Antibody Fv variants against a DUF1161 domain-containing protein

The target was a DUF1161 domain-containing protein: MKKLVLAAALLSLAGTTLAAGKPCEELKSEIAAKIDANGATHYSLEVVDKGAAADGKVVGSCEAGTKEIVYKRG

The starting Fv, with its heavy (H:) and light (L:) chains each numbered sequentially: VH: QVQLVQSGAEVKKPGSSVKVSCKASGYTSISPGFSWVRQAPGQGLEYLGYILPFMDITNYNDKFKGRVTITADKSTSTAYMELSSLRSEDTAVYYCARLEGKSKGGGIAVWGQGTMVTVSS VL: DVVMTQSPLSLPVTLGQPASISCRSSQSLLDSNGDNALYWFQQRPGQSPRRLIYKASNRDSGVPDRFSGSGSGTDFTLKISRVEAEDVGVYYCMQSLGETETFGQGTKLEIK

Predicted starting complex, target first:
Amino acid sequence: MKKLVLAAALLSLAGTTLAAGKPCEELKSEIAAKIDANGATHYSLEVVDKGAAADGKVVGSCEAGTKEIVYKRG
Amino acid sequence: QVQLVQSGAEVKKPGSSVKVSCKASGYTSISPGFSWVRQAPGQGLEYLGYILPFMDITNYNDKFKGRVTITADKSTSTAYMELSSLRSEDTAVYYCARLEGKSKGGGIAVWGQGTMVTVSS
Amino acid sequence: DVVMTQSPLSLPVTLGQPASISCRSSQSLLDSNGDNALYWFQQRPGQSPRRLIYKASNRDSGVPDRFSGSGSGTDFTLKISRVEAEDVGVYYCMQSLGETETFGQGTKLEIK
């Protein structure tokens, strides 16, 4: 059974970017759903090019590592 | 019904560290977010930070950012708060709280019983 | 940080009479969805805090209907229509719009 979209599970090896070259909008939606269900605060998620985050926390990598998803409160 | 059970009271010397645990039990299976808040004797509430374990997201009050570390163990539904370089001003009751999903406004909802930490020479 | 200011800090009330607690924020708590990120907690003597109100005006499950919240933007009010002995305690407002949650100083409600 499977189920997880996880951040820190063990078997998602190099992490979250390998499975299928996941599109950023799909990953963003999955992250938002998890935050909303489990501990949402007022936050935003933004897709940026890899390494372009000026502030906020990188919480995902997508489109084969070319882009990142950045979490910010507020 | 989710309950939060915290570790027992601690007496510490200045300069040491303390690590308080908070175990979520009850039943709805989702790995909750945890927040930490403290209250010095006779005083108000002071936010320390939170963790969202499923994404390894933490947020800290800048006042404590250099001294507070919040972690979690998803397999045991337990969060931890460690405060280092203790001083007498850190004497307080330390609460964990469960964060609640966005449909209920998000943020702090259910509180643990509190853990008294006393820092004295 | 968003500063939260409560008044009064001490509120003696006669049993059965109404009580009103004010909370003011240093900046608007209205988010892009039109919700106010403002919460009220009650702490009875010797107990952990309990959430009463979320999003400024929504009563939490199990909270008696004599409690109500109102306000928007920077000015908020918690009202108790008829104070009962069990309402003794300290009431805190909290905001969660900024990067760091902040609380008001607390209002100690007492029966006089």

All structures and outcomes here were predictions, with no affinity measurements behind them.

Round 1, H:F54L+L:E101W, scored about level with the starting design, which remained the current lead. In CDR-H2, H:F54 had rested against the target's helical K34, I35 and N38 (target residues carry no prefix), whereas leucine reached only K34. In CDR-L3, tryptophan traded a salt bridge to R73 for contact with A40. New packing by H:Y50 and H:L52 may have offset these losses.

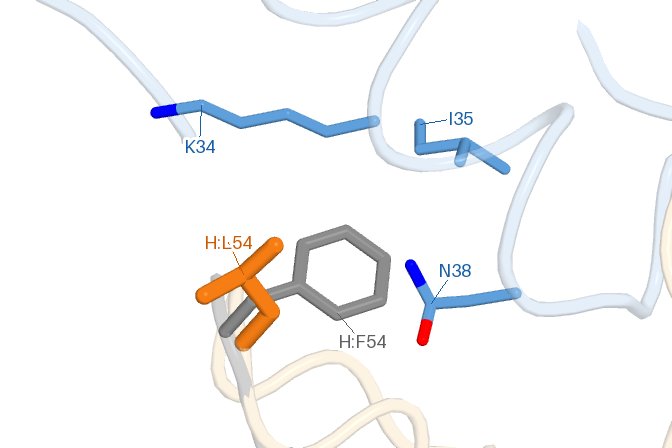
H:F54L beside K34, I35 and N38, with the old side chain gray, the new one orange and the target's residues blue. Here and below, any dashes link polar atoms that lie close in one sampled model; the text goes by what most predictions agree on, which may be fewer bonds.

Round 2, H:I30S+L:A37L, was superior by the score and became the current lead. H:I30 in CDR-H1 had only grazed N38, and serine made no lasting contact. In CDR-L1, leucine reached T41 where alanine had merely brushed H42. H:L52 also picked up I35, and L:S96 gained a hydrogen bond to R73. The larger side chain plausibly filled a gap, although neither mutation was tested alone.

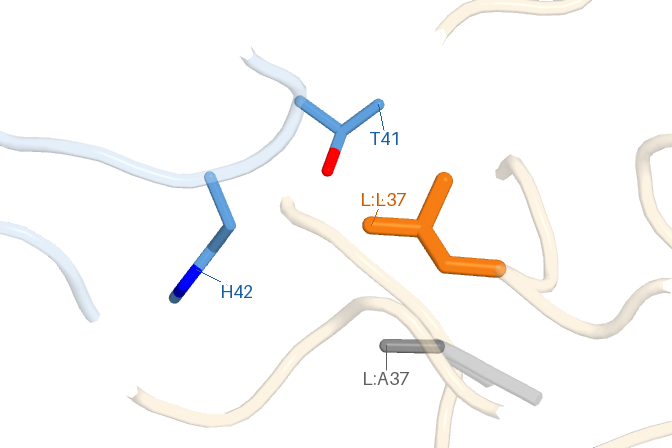
L:A37L with target residues T41 and H42.

In round 3, H:I57D+L:S96N scored below the current lead. H:I57 in CDR-H2 had covered the hydrophobic I35, V59 and Y71; aspartate kept only Y71, adding a hydrogen bond to it. L:S96 in CDR-L3 had hydrogen-bonded to T41 and R73 through both backbone and side chain, while asparagine held only T41. Either the charge on a greasy patch or the thinner polar network could have been responsible.

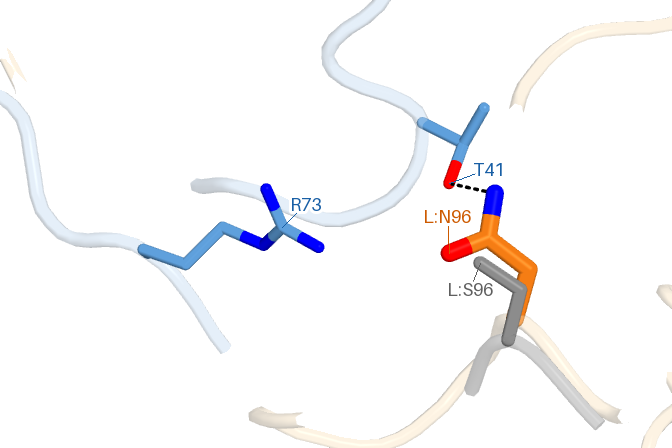
L:S96N near T41 and R73, with the old binder laid onto the new pose.

H:G101E+L:L97F, in round 4, scored above the current lead and replaced it. In CDR-H3, glutamate settled against A37, where glycine had only skimmed D36, A37 and G39. In CDR-L3, phenylalanine preserved leucine's backbone hydrogen bond and packing with H42, which L:L37 now touched too. An aromatic ring may suit a histidine neighbour, but the credit could not be divided between the mutations.

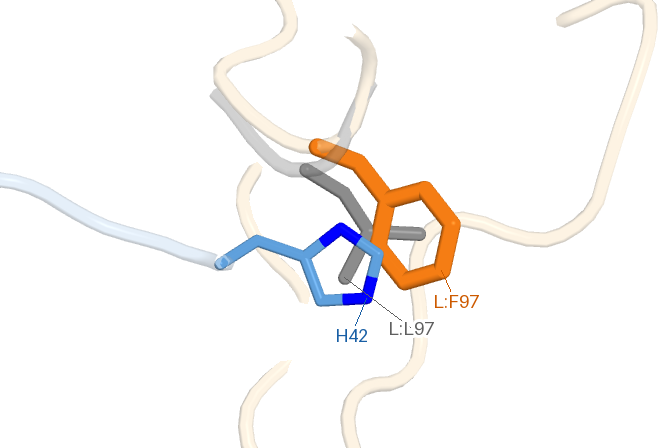
L:L97F next to target residue H42.

Round 5 introduced H:S31H+L:S96Y and was far inferior by the score. Histidine lost the backbone hydrogen bond that H:S31 in CDR-H1 had made to N38. Tyrosine lay against T41 and R73 without any of serine's hydrogen bonds, and L:L37 lost T41. Both sites had exchanged polar contacts for bulk, so either might have done the damage.

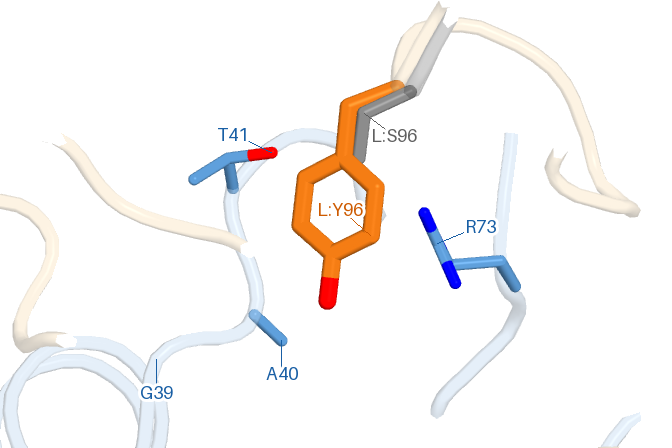
L:S96Y among G39, A40, T41 and R73.

In round 6, H:G33D alone scored far below the current lead. This CDR-H1 glycine had formed a main-chain hydrogen bond with the backbone of N38; aspartate made only glancing contact with N38 and G39. The backbone bond between H:G107 and G39 also disappeared, as did packing at A40 and T41. A side chain here probably kept the two backbones from approaching closely.

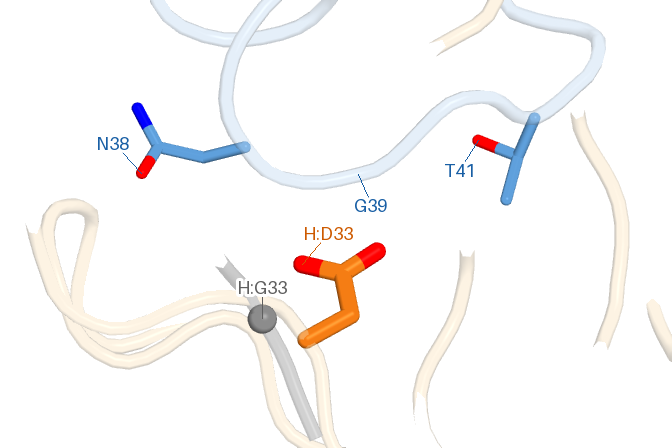
H:G33D with N38, G39 and T41.

Round 7 took L:S96Y by itself, and it too was far inferior by the score. Tyrosine now leaned on A40 and T41 and bonded to the G39 backbone, but serine's bonds to T41 and R73 were gone, and L:L37 again lost T41. This mutation was therefore sufficient for a large drop, presumably because the ring could not fit where the small hydroxyl had.

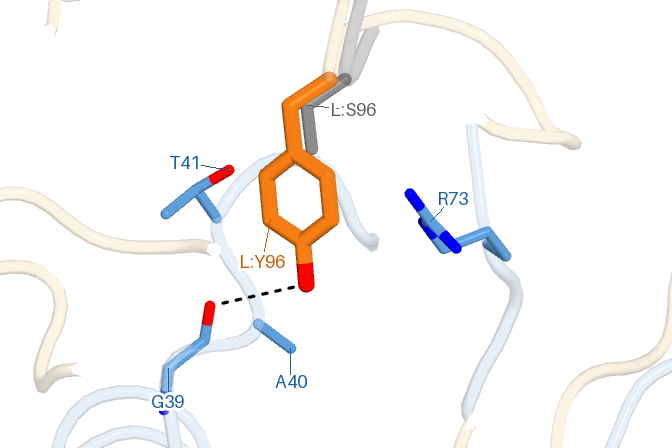
L:S96Y as a single mutation, near G39, A40, T41 and R73.

With H:M55L in round 8, the score was essentially unchanged, and the current lead stayed. The CDR-H2 methionine had touched I31, K34 and V59, while leucine contacted I35 instead. This hydrophobic surface seemed to accommodate either nonpolar shape.

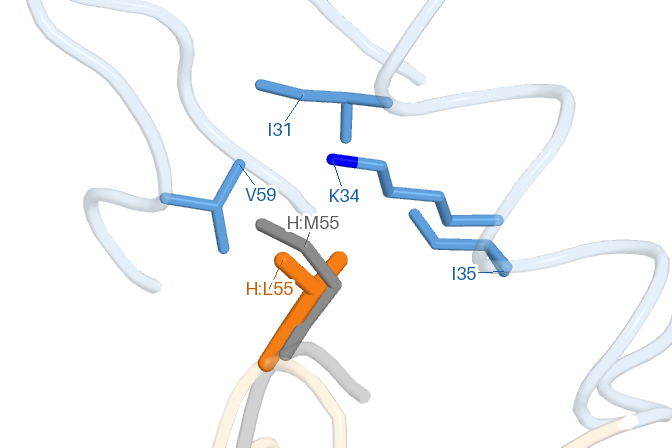
H:M55L among I31, K34, I35 and V59.

Round 9, L:Y39K, scored below the current lead. The CDR-L1 tyrosine had scarcely reached T41, and lysine found no stable partner. The clearer change was at L:S96, which lost both hydrogen bonds to R73. Tyrosine may have supported CDR-L3 from behind, or the added positive charge may have disfavored the arginine.

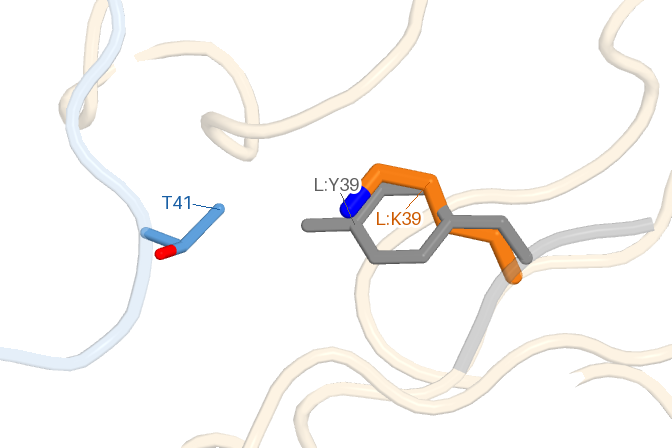
L:Y39K and target residue T41.

H:F54Y+H:E101M scored on a par with the current lead in round 10 and was not carried forward. Tyrosine retained the backbone hydrogen bond to N38 and added packing against K34, A37 and N38, while methionine met A37 just as glutamate had. The extra contacts brought no net benefit, and the result suggested that a negative charge at H:101 was dispensable.

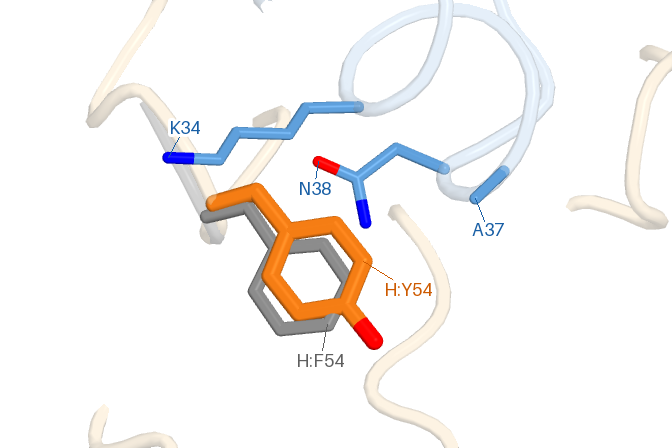
H:F54Y alongside K34, A37 and N38.

In round 11, H:G107L was far inferior by the score. Leucine gained contact with A40 but gave up the backbone-to-backbone hydrogen bond between this CDR-H3 glycine and G39, and H:G33 lost its bond to N38. As in round 6, enlarging one glycine broke both bonds, suggesting that they depended on the same close fit.

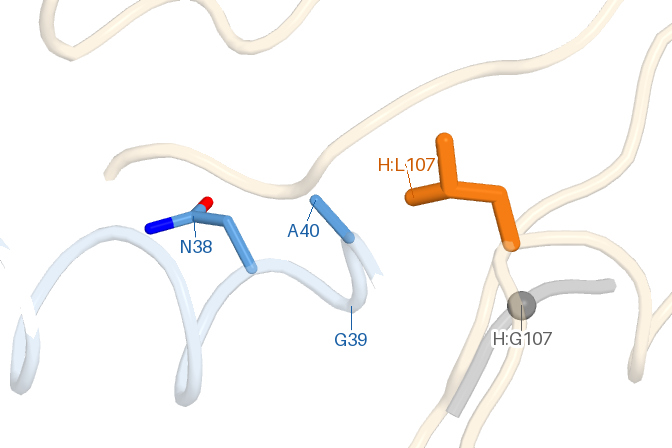
H:G107L near N38, G39 and A40, with the old binder laid onto the new pose.

Round 12, H:I57F, scored below the current lead. Phenylalanine kept Y71 and reached target K57, but left I35 and V59, which isoleucine had covered. Aspartate had lost the same two residues, so the site appeared to need a compact aliphatic shape as well as hydrophobicity.

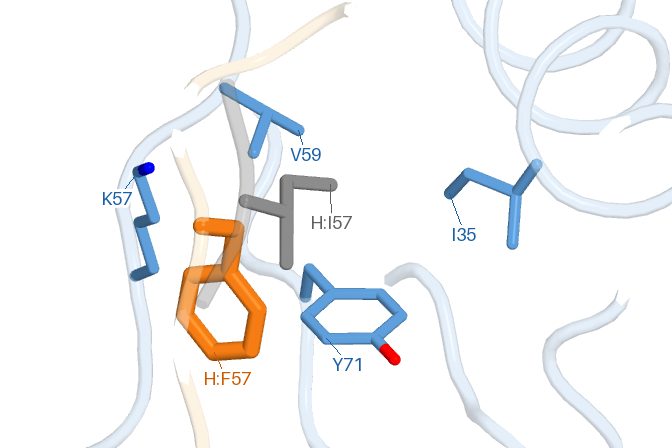
H:I57F with target residues I35, K57, V59 and Y71.

Round 13 paired H:G33T+L:G98D and scored far below the current lead. Threonine bonded to the N38 backbone through its side chain, replacing glycine's main-chain bond, and H:G107 again lost its bond to G39. In CDR-L3, aspartate stayed as marginal to R73 and G74 as glycine had been. The resemblance to round 6 pointed to H:G33T, though a cost from L:G98D could not be excluded.

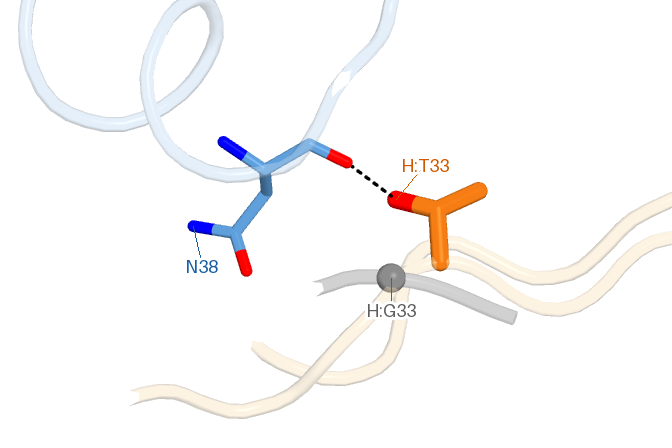
H:G33T beside target residue N38.

In round 14, H:S31D was superior by the score and became the current lead. Aspartate made the same backbone hydrogen bond to N38 as serine, so its own contacts did not explain the gain. Elsewhere, H:S30 came against A37, H:P53 against N38 and H:N59 against R73, hinting that the heavy chain had seated more snugly.

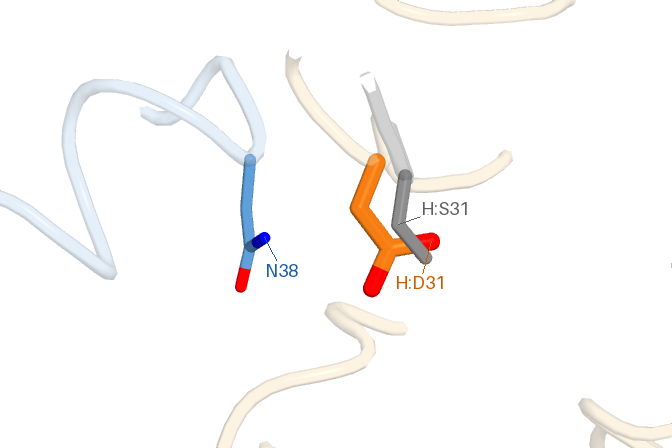
H:S31D beside target residue N38.

H:E101V+H:K102D, in round 15, scored far below the current lead. Valine kept A37 and added N38. H:K102 in CDR-H3 had lain along D36 and T41 and hydrogen-bonded to the backbone of each, whereas aspartate made no persistent contact. H:F54 also lost its bond to N38. Placing a short acid near target D36 seemed the likelier cause, although that mutation was not isolated.

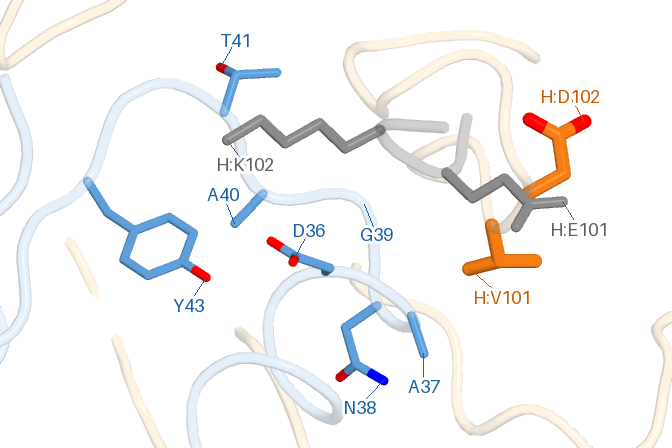
H:E101V+H:K102D with the target stretch from D36 to T41, and Y43.

Round 16, H:L52A+H:E100R, was far inferior by the score. H:L52 in CDR-H2 had pressed against N38, which alanine hardly reached, and H:100 in CDR-H3 stayed at the fringe of G39 with either charge. H:Y50 lost its hold on Y71 and R73, and H:S30 lost A37. A cavity left by leucine, the charge reversal, or both may have unsettled the surrounding loops.

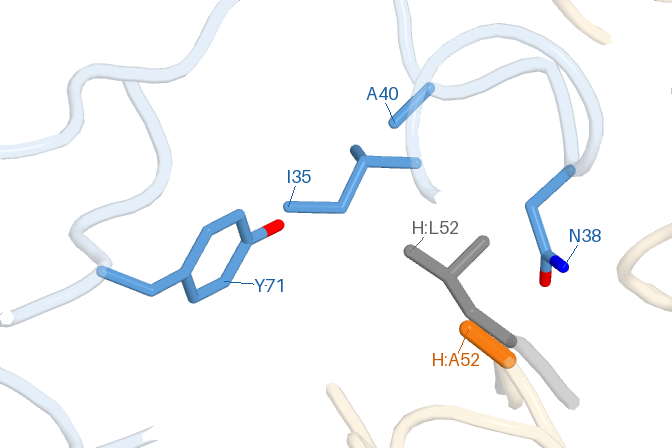
H:L52A among I35, N38, A40 and Y71.

The best design overall was that of round 14, which carried H:I30S+H:S31D+H:G101E+L:A37L+L:L97F. It scored far above the start, and its interface was predicted with confidence.

Its sequence: VH: QVQLVQSGAEVKKPGSSVKVSCKASGYTSSDPGFSWVRQAPGQGLEYLGYILPFMDITNYNDKFKGRVTITADKSTSTAYMELSSLRSEDTAVYYCARLEEKSKGGGIAVWGQGTMVTVSS VL: DVVMTQSPLSLPVTLGQPASISCRSSQSLLDSNGDNLLYWFQQRPGQSPRRLIYKASNRDSGVPDRFSGSGSGTDFTLKISRVEAEDVGVYYCMQSFGETETFGQGTKLEIK

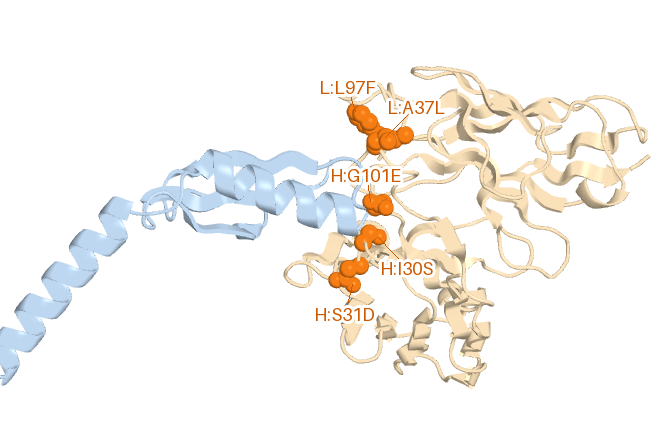
The whole final complex, with the target pale blue, the binder pale orange and the side chains that differ from the start as orange spheres.

Against this target, the predictions favored a close backbone approach to D36 through G39, where a helix gave way to a loop. That meant glycine at H:33 and H:107, with the long, basic H:K102 spanning D36 and T41. They also favored a small hydroxyl at L:96 to bridge T41 and R73, and isoleucine at H:57 over I35, V59 and Y71. The best design retained H:L52 against N38, H:Y50 against Y71 and R73, the L:E101 salt bridge to R73, and L:Y39 as a likely support.

Around that core, higher predicted affinity went with aspartate at H:31 and, within paired mutations, with larger hydrophobic residues at L:37 and L:97 near T41 and H42. H:54, H:55 and H:101 appeared more permissive, accepting other side chains that still packed against the helix. The predictions argued against side chains at the two key glycines, bulk at L:96, an aromatic ring at H:57 and lysine at L:39. Less certainly, because each came in a pair, they also disfavored acids at H:57 or H:102, trimming H:L52 and reversing the charge of H:E100.